How does a binder hold a site where helices give way to loops, and where greasy side chains lie among charges and exposed backbone? It must cover the nonpolar patches while offering partners to the polar groups it takes out of water. Here a nanobody faces that problem on an XRE family transcriptional regulator from Cyanophyceae.

The target sequence is: MSLKTKRLIDNNPQTNEYRIDALSEKPLEPLEYCQRWLEMSPDERGYRKACIAALAEATGLSERTIGNWGQNFERRPNYVVHILRMADMLNQIRKIVLPPDYPQK

The starting nanobody is: QVQLVESGGGLVQPGGSLRLSCAASGRNLETSRLNWVRQPPGKGLEWVSGIMIDSEYATYADSVEGRFTIIRDNDKKMVYLQMTSLKTEDTAVYYCARTGGLTGKLSEEGQGTQVTVSS

All structures and binding effects described here are computed predictions, not measurements. Numbering runs sequentially along each chain and follows no antibody scheme. Each variant is compared with the parent, the best design so far.

What happens when binder Y57, resting against target I96, undergoes the substitution Y57→I? Predicted binding is much stronger, and this variant becomes the parent. The binder shifts, and isoleucine meets target Y18 and R19 as well as I96. A compact hydrophobe may fit better than the ring, and the move also separates binder R72 from the like charge of target R19.

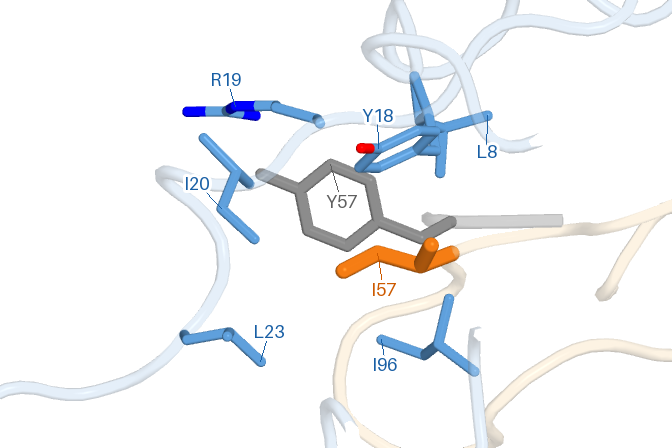
Y57→I near target Y18, R19 and I96, with the old binder overlaid on the new pose, the old side chain gray, the new orange and target residues blue. The close-ups each come from a single predicted structure, whose polar contacts are dashed; the text follows the consensus of the predictions, so the two can differ.

Binder R33 hydrogen-bonds to the backbone of target K95 and L98, so what does R33→K do? The variant scores above the parent and replaces it. In a shifted pose, lysine bonds to the backbone of target K95 and I96 and lies against K95, while binder N35 and L45 gain contact with target P100 and Y102, respectively. The smaller charged tip probably sits more easily among the backbone carbonyls.

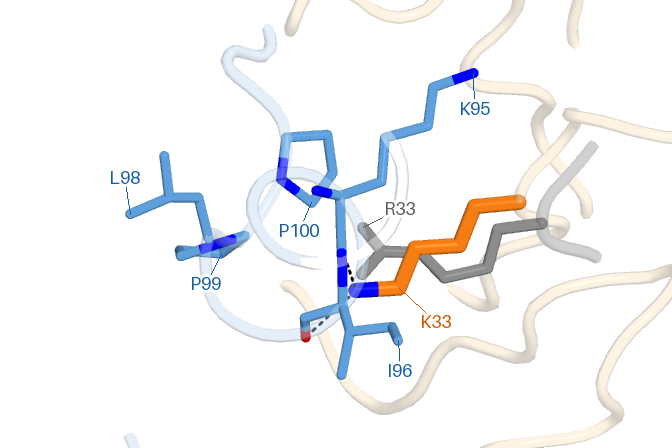
R33→K beside target K95, I96 and L98.

Binder T99 touches target K95 and bonds to it through its own backbone. Does T99→S matter? The score is about the same, so the parent stays. Serine loses the packing but keeps the hydrogen bond, suggesting that threonine's methyl group adds little.

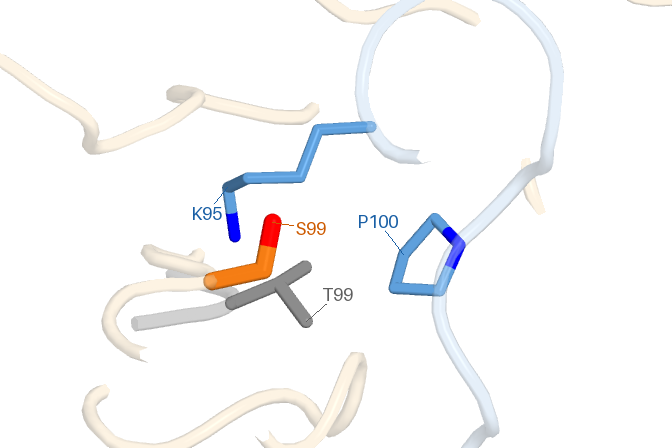
T99→S with target K95 and P100.

How does E30→W fare, given that binder E30 forms a salt bridge with target R36? Predicted binding hardly changes, and glutamate is retained. Tryptophan lies against that arginine, perhaps exchanging one modest interaction for another.

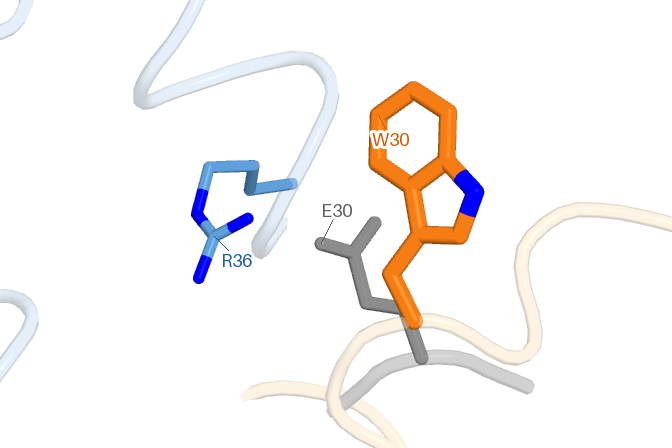
E30→W next to target R36.

Binder G104 shares a backbone-to-backbone hydrogen bond with target D101. What follows from G104→N? The substitution is expected to enhance affinity and is carried forward. Asparagine preserves that bond, adds one to the backbone of target P99 and rests against P100. It likely helps by gripping more of this proline-rich loop.

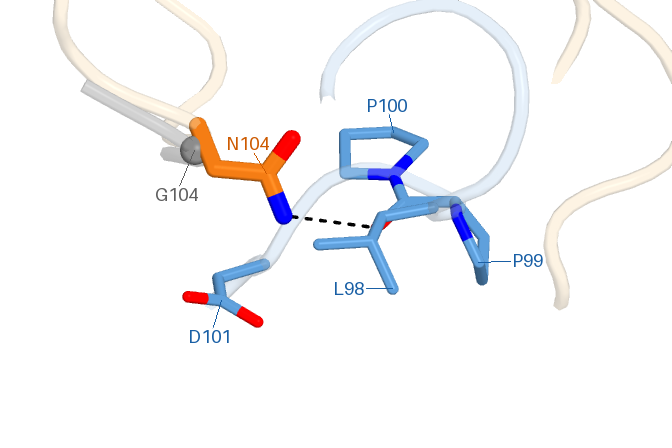
G104→N alongside target P99, P100 and D101.

What about R98→G, where the binder's arginine forms a salt bridge with target E39? By the model, this variant is far less likely to bind. Glycine makes no lasting contact, the pose moves, and binder L29 and N35 lose their hold on the target. The charge pair probably matters, though glycine could also loosen the binder's loop.

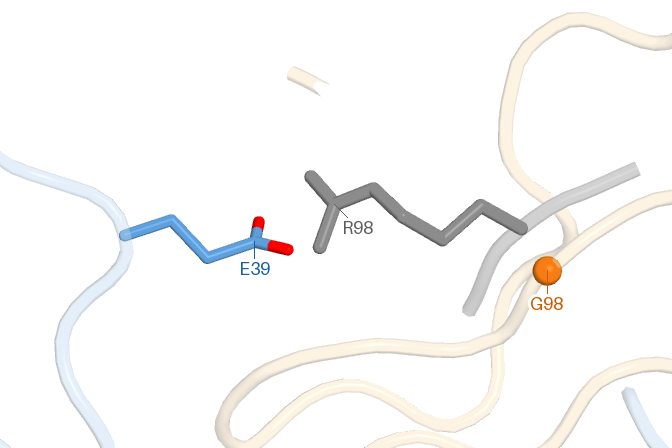
R98→G opposite target E39.

Binder E30 still pairs with target R36, so how does E30→S compare? It scores level with the parent, which is kept. Serine only grazes the arginine. Since neither serine nor tryptophan carries a clear cost, this salt bridge appears dispensable, as solvent-exposed ones often are.

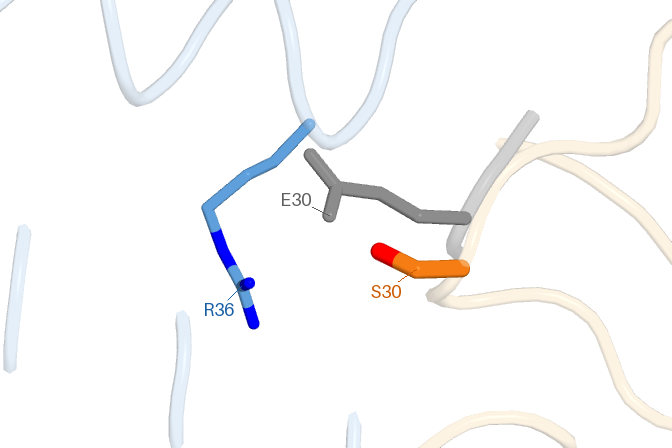
E30→S near target R36.

Binder E56 just brushes target L8. What does reversing its charge with E56→K do? Expected affinity is essentially unchanged, and the substitution is not adopted. Lysine reaches target Y18, but the position seems too peripheral for that to count.

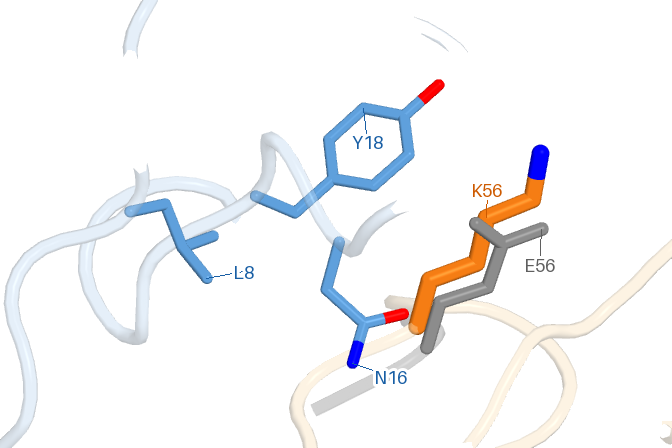
E56→K with target L8, N16 and Y18.

Binder T59 nestles among target M1, L3 and I96. How does the site respond to T59→F? The variant scores far below the parent. Phenylalanine touches target T5 and I96 but leaves M1 and L3, and binder K33 loses its bond to target I96. The ring is probably too bulky for the space beside the target's N-terminus.

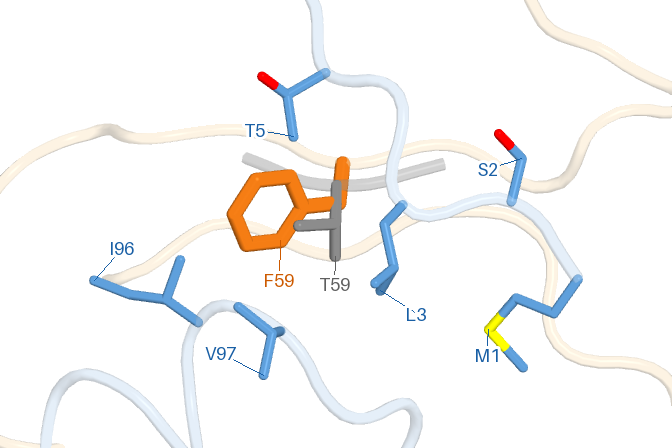
T59→F among target M1, L3, T5 and I96.

In the current parent, binder I57 leans on target I96. What is the effect of I57→T? Predicted binding is weaker. Threonine still touches that residue, though binder W47 parts from target M1. Taken with the tyrosine result, this suggests a preference for a medium-sized, wholly nonpolar side chain.

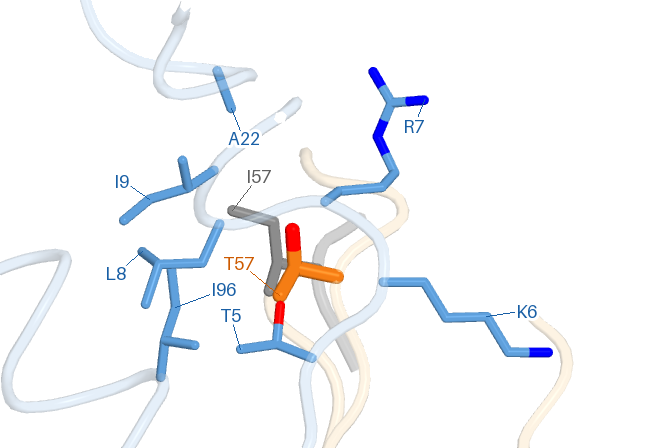
I57→T near target L8, A22 and I96.

Binder K33 now lies along target K95 and bonds to the backbone of K95, I96 and L98. What does K33→W bring? It is expected to reduce affinity sharply. Tryptophan presses against target K95 and I96 without those hydrogen bonds, and binder N35, W47 and M52 each lose some contact. Nonpolar surface seems a poor replacement for lysine's amino group.

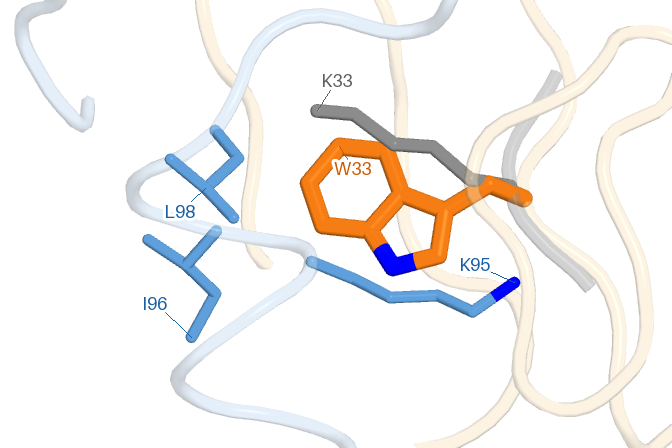
K33→W beside target K95, I96 and L98.

How does a smaller ring behave in place of the same backbone-binding lysine, in K33→F? This variant is also far inferior by the score. Phenylalanine contacts target K95 and I96, and the pose shifts, with a new salt bridge from binder D54 to target R36 failing to compensate. Both rings likely cover carbonyls without satisfying them.

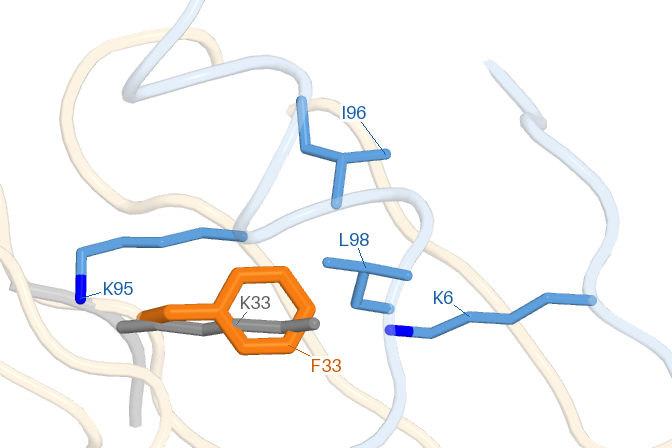
K33→F with target K6, K95, I96 and L98.

Binder M52 lies across target K95 and I96. Does M52→L make a difference? The model rates the variant less likely to bind. Leucine keeps both contacts and adds target Q92, but the binder shifts and its K33 loses the bond to target I96. A branched chain may fit less readily than flexible methionine.

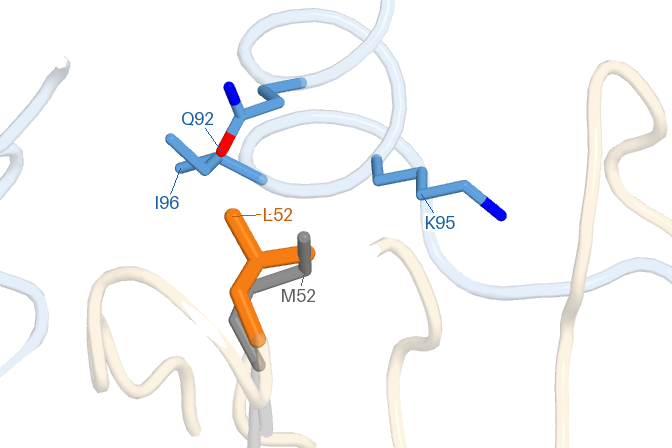
M52→L against target Q92, K95 and I96.

Binder E108 has no consistent contact with the target, so what comes of E108→Y? It scores below the parent. Tyrosine finds no steady partner either, yet the pose changes and binder L29, N35 and W47 lose contacts. The effect seems indirect, and local contacts do not explain it.

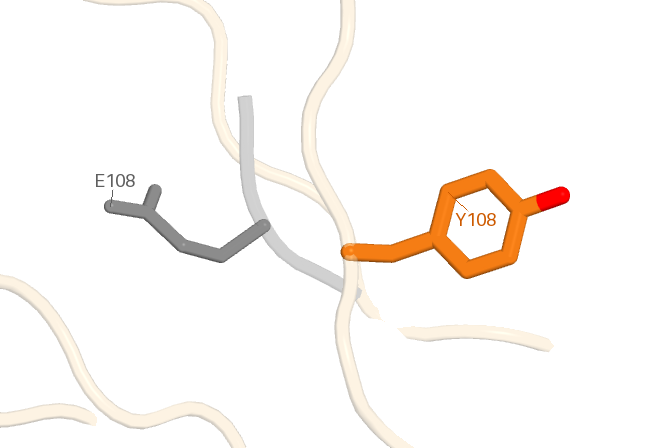
E108→Y, with no target residue close enough to draw.

Binder T31 sits against target R36 and W37 and hydrogen-bonds to the R36 backbone. Where does T31→I rank? It is inferior to the parent by the score. Isoleucine touches the same residues but cannot make the bond, which points to threonine's hydroxyl as the useful feature.

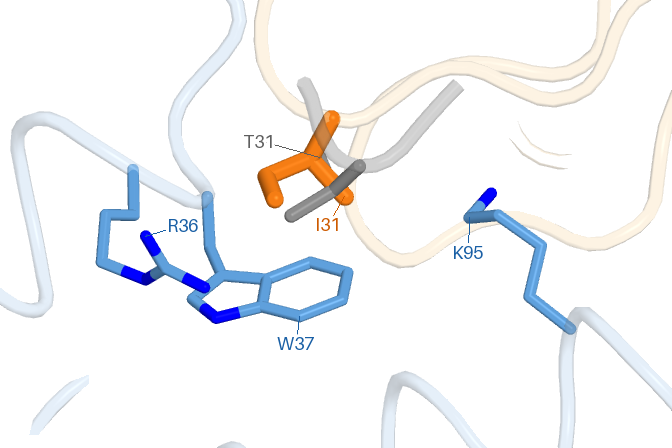
T31→I beside target R36, W37 and K95.

Returning to binder E56 and its glancing contact with target L8, what does E56→Y do? Predicted binding is much as before, and the parent stands. Tyrosine merely skims target K6, while binder R27 gains a bond to the backbone of target E39. As with lysine, the position appears tolerant.

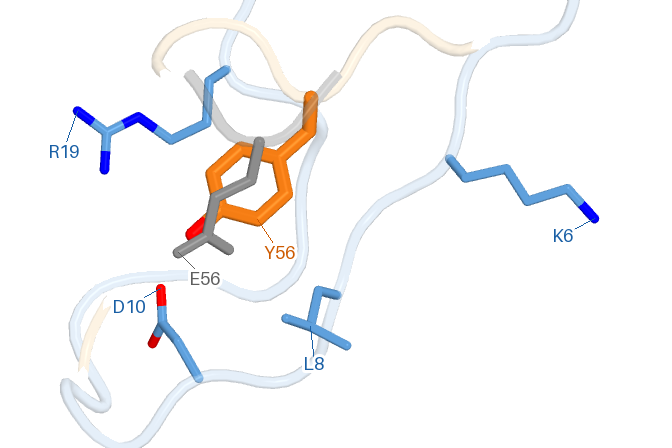
E56→Y near target K6, L8, D10 and R19.

What if binder T59, in contact with target M1, L3 and I96, trades its hydroxyl for a methyl through T59→V? The variant is about as likely to bind, by the model, so threonine stays. Valine meets target Y18 and I96 in a shifted pose, and binder Y60 reaches target P13, Q14 and T15. Binder K33 loses its bond to target I96 here too, so size probably explains the phenylalanine result better than that lost bond does.

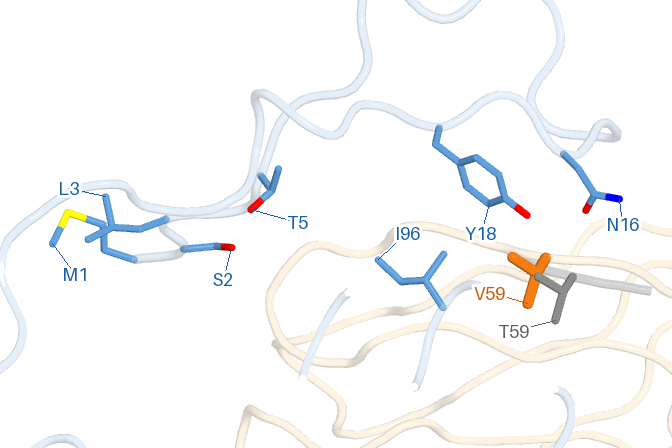
T59→V among target M1, L3, Y18 and I96.

How does M52→E fare, placing a charge where the binder's methionine covers target K95 and I96? Predicted binding is much weaker. Glutamate retains only the I96 contact, and binder K33 and T99 lose hydrogen bonds to target I96 and K95, respectively. A carboxylate is probably costly to bury beside nonpolar atoms and backbone carbonyls.

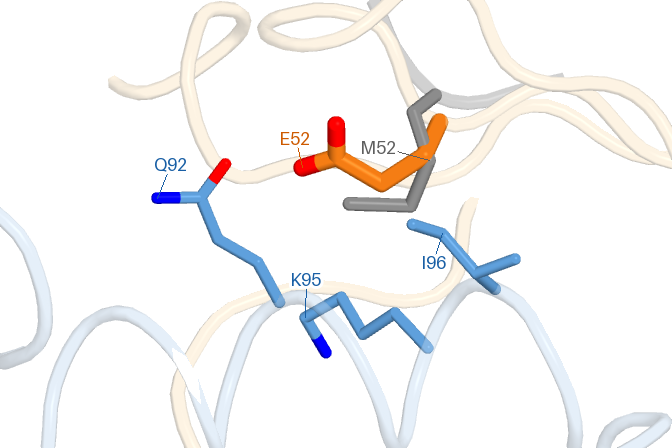
M52→E with target Q92, K95 and I96.

Binder G100 lightly touches target E39 and K95. What happens with G100→H? The variant scores far below the parent. Histidine rests against target E39, but the binder moves and its T99 loses the backbone bond to target K95. The loop may need glycine's small size or its backbone freedom.

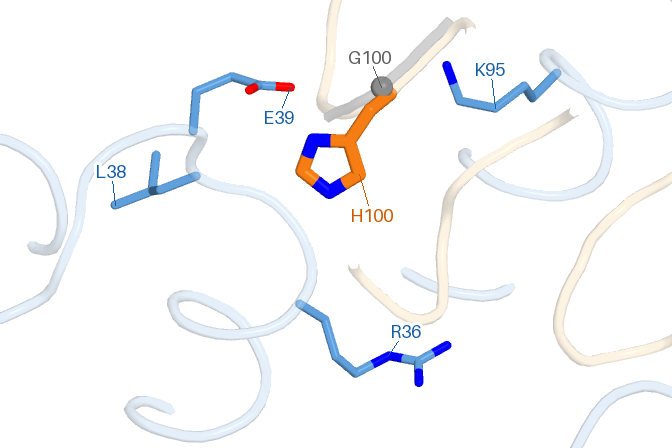
G100→H near target R36, L38, E39 and K95.

The best design overall carries Y57→I, R33→K and G104→N. It scores far above the start, and its interface is predicted with confidence.

Its sequence is: QVQLVESGGGLVQPGGSLRLSCAASGRNLETSKLNWVRQPPGKGLEWVSGIMIDSEIATYADSVEGRFTIIRDNDKKMVYLQMTSLKTEDTAVYYCARTGGLTNKLSEEGQGTQVTVSS

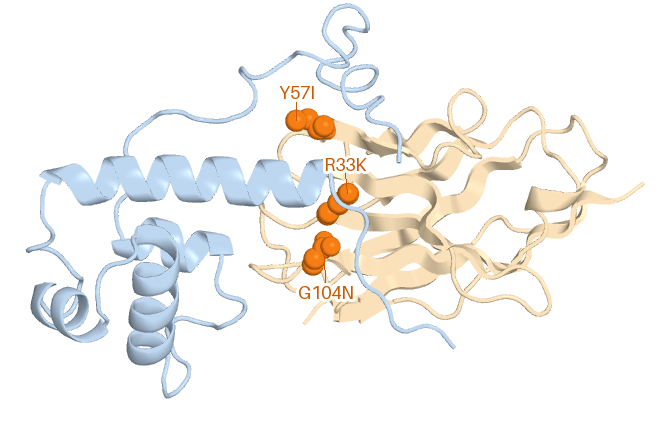
The final complex, with the target pale blue, the binder pale orange and the side chains that differ from the start as orange spheres.

What, then, does this target want? The predictions favor a binder that hydrogen-bonds to the target backbone from K95 to D101, using lysine at binder position 33 and asparagine at 104. Around target I96 they favor moderate size: isoleucine at binder position 57, methionine at 52, and threonine or valine at 59. They also favor the hydroxyl of binder T31 by target R36, the charge of binder R98 opposite target E39, and glycine at binder position 100. Binder L45, W47 and L106 cover the target's P100 and Y102 region in the model, although no variant tests them.

Binder positions 30 and 56 tolerate the substitutions tried, and 99 accepts serine. On the binder, the predictions argue against aromatic rings at 33, 57, 59 and 108, a negative charge at 52, and bulk at 100. Added contact is not enough in these models: a side chain needs to fit its space and give nearby target backbone the partners it requires.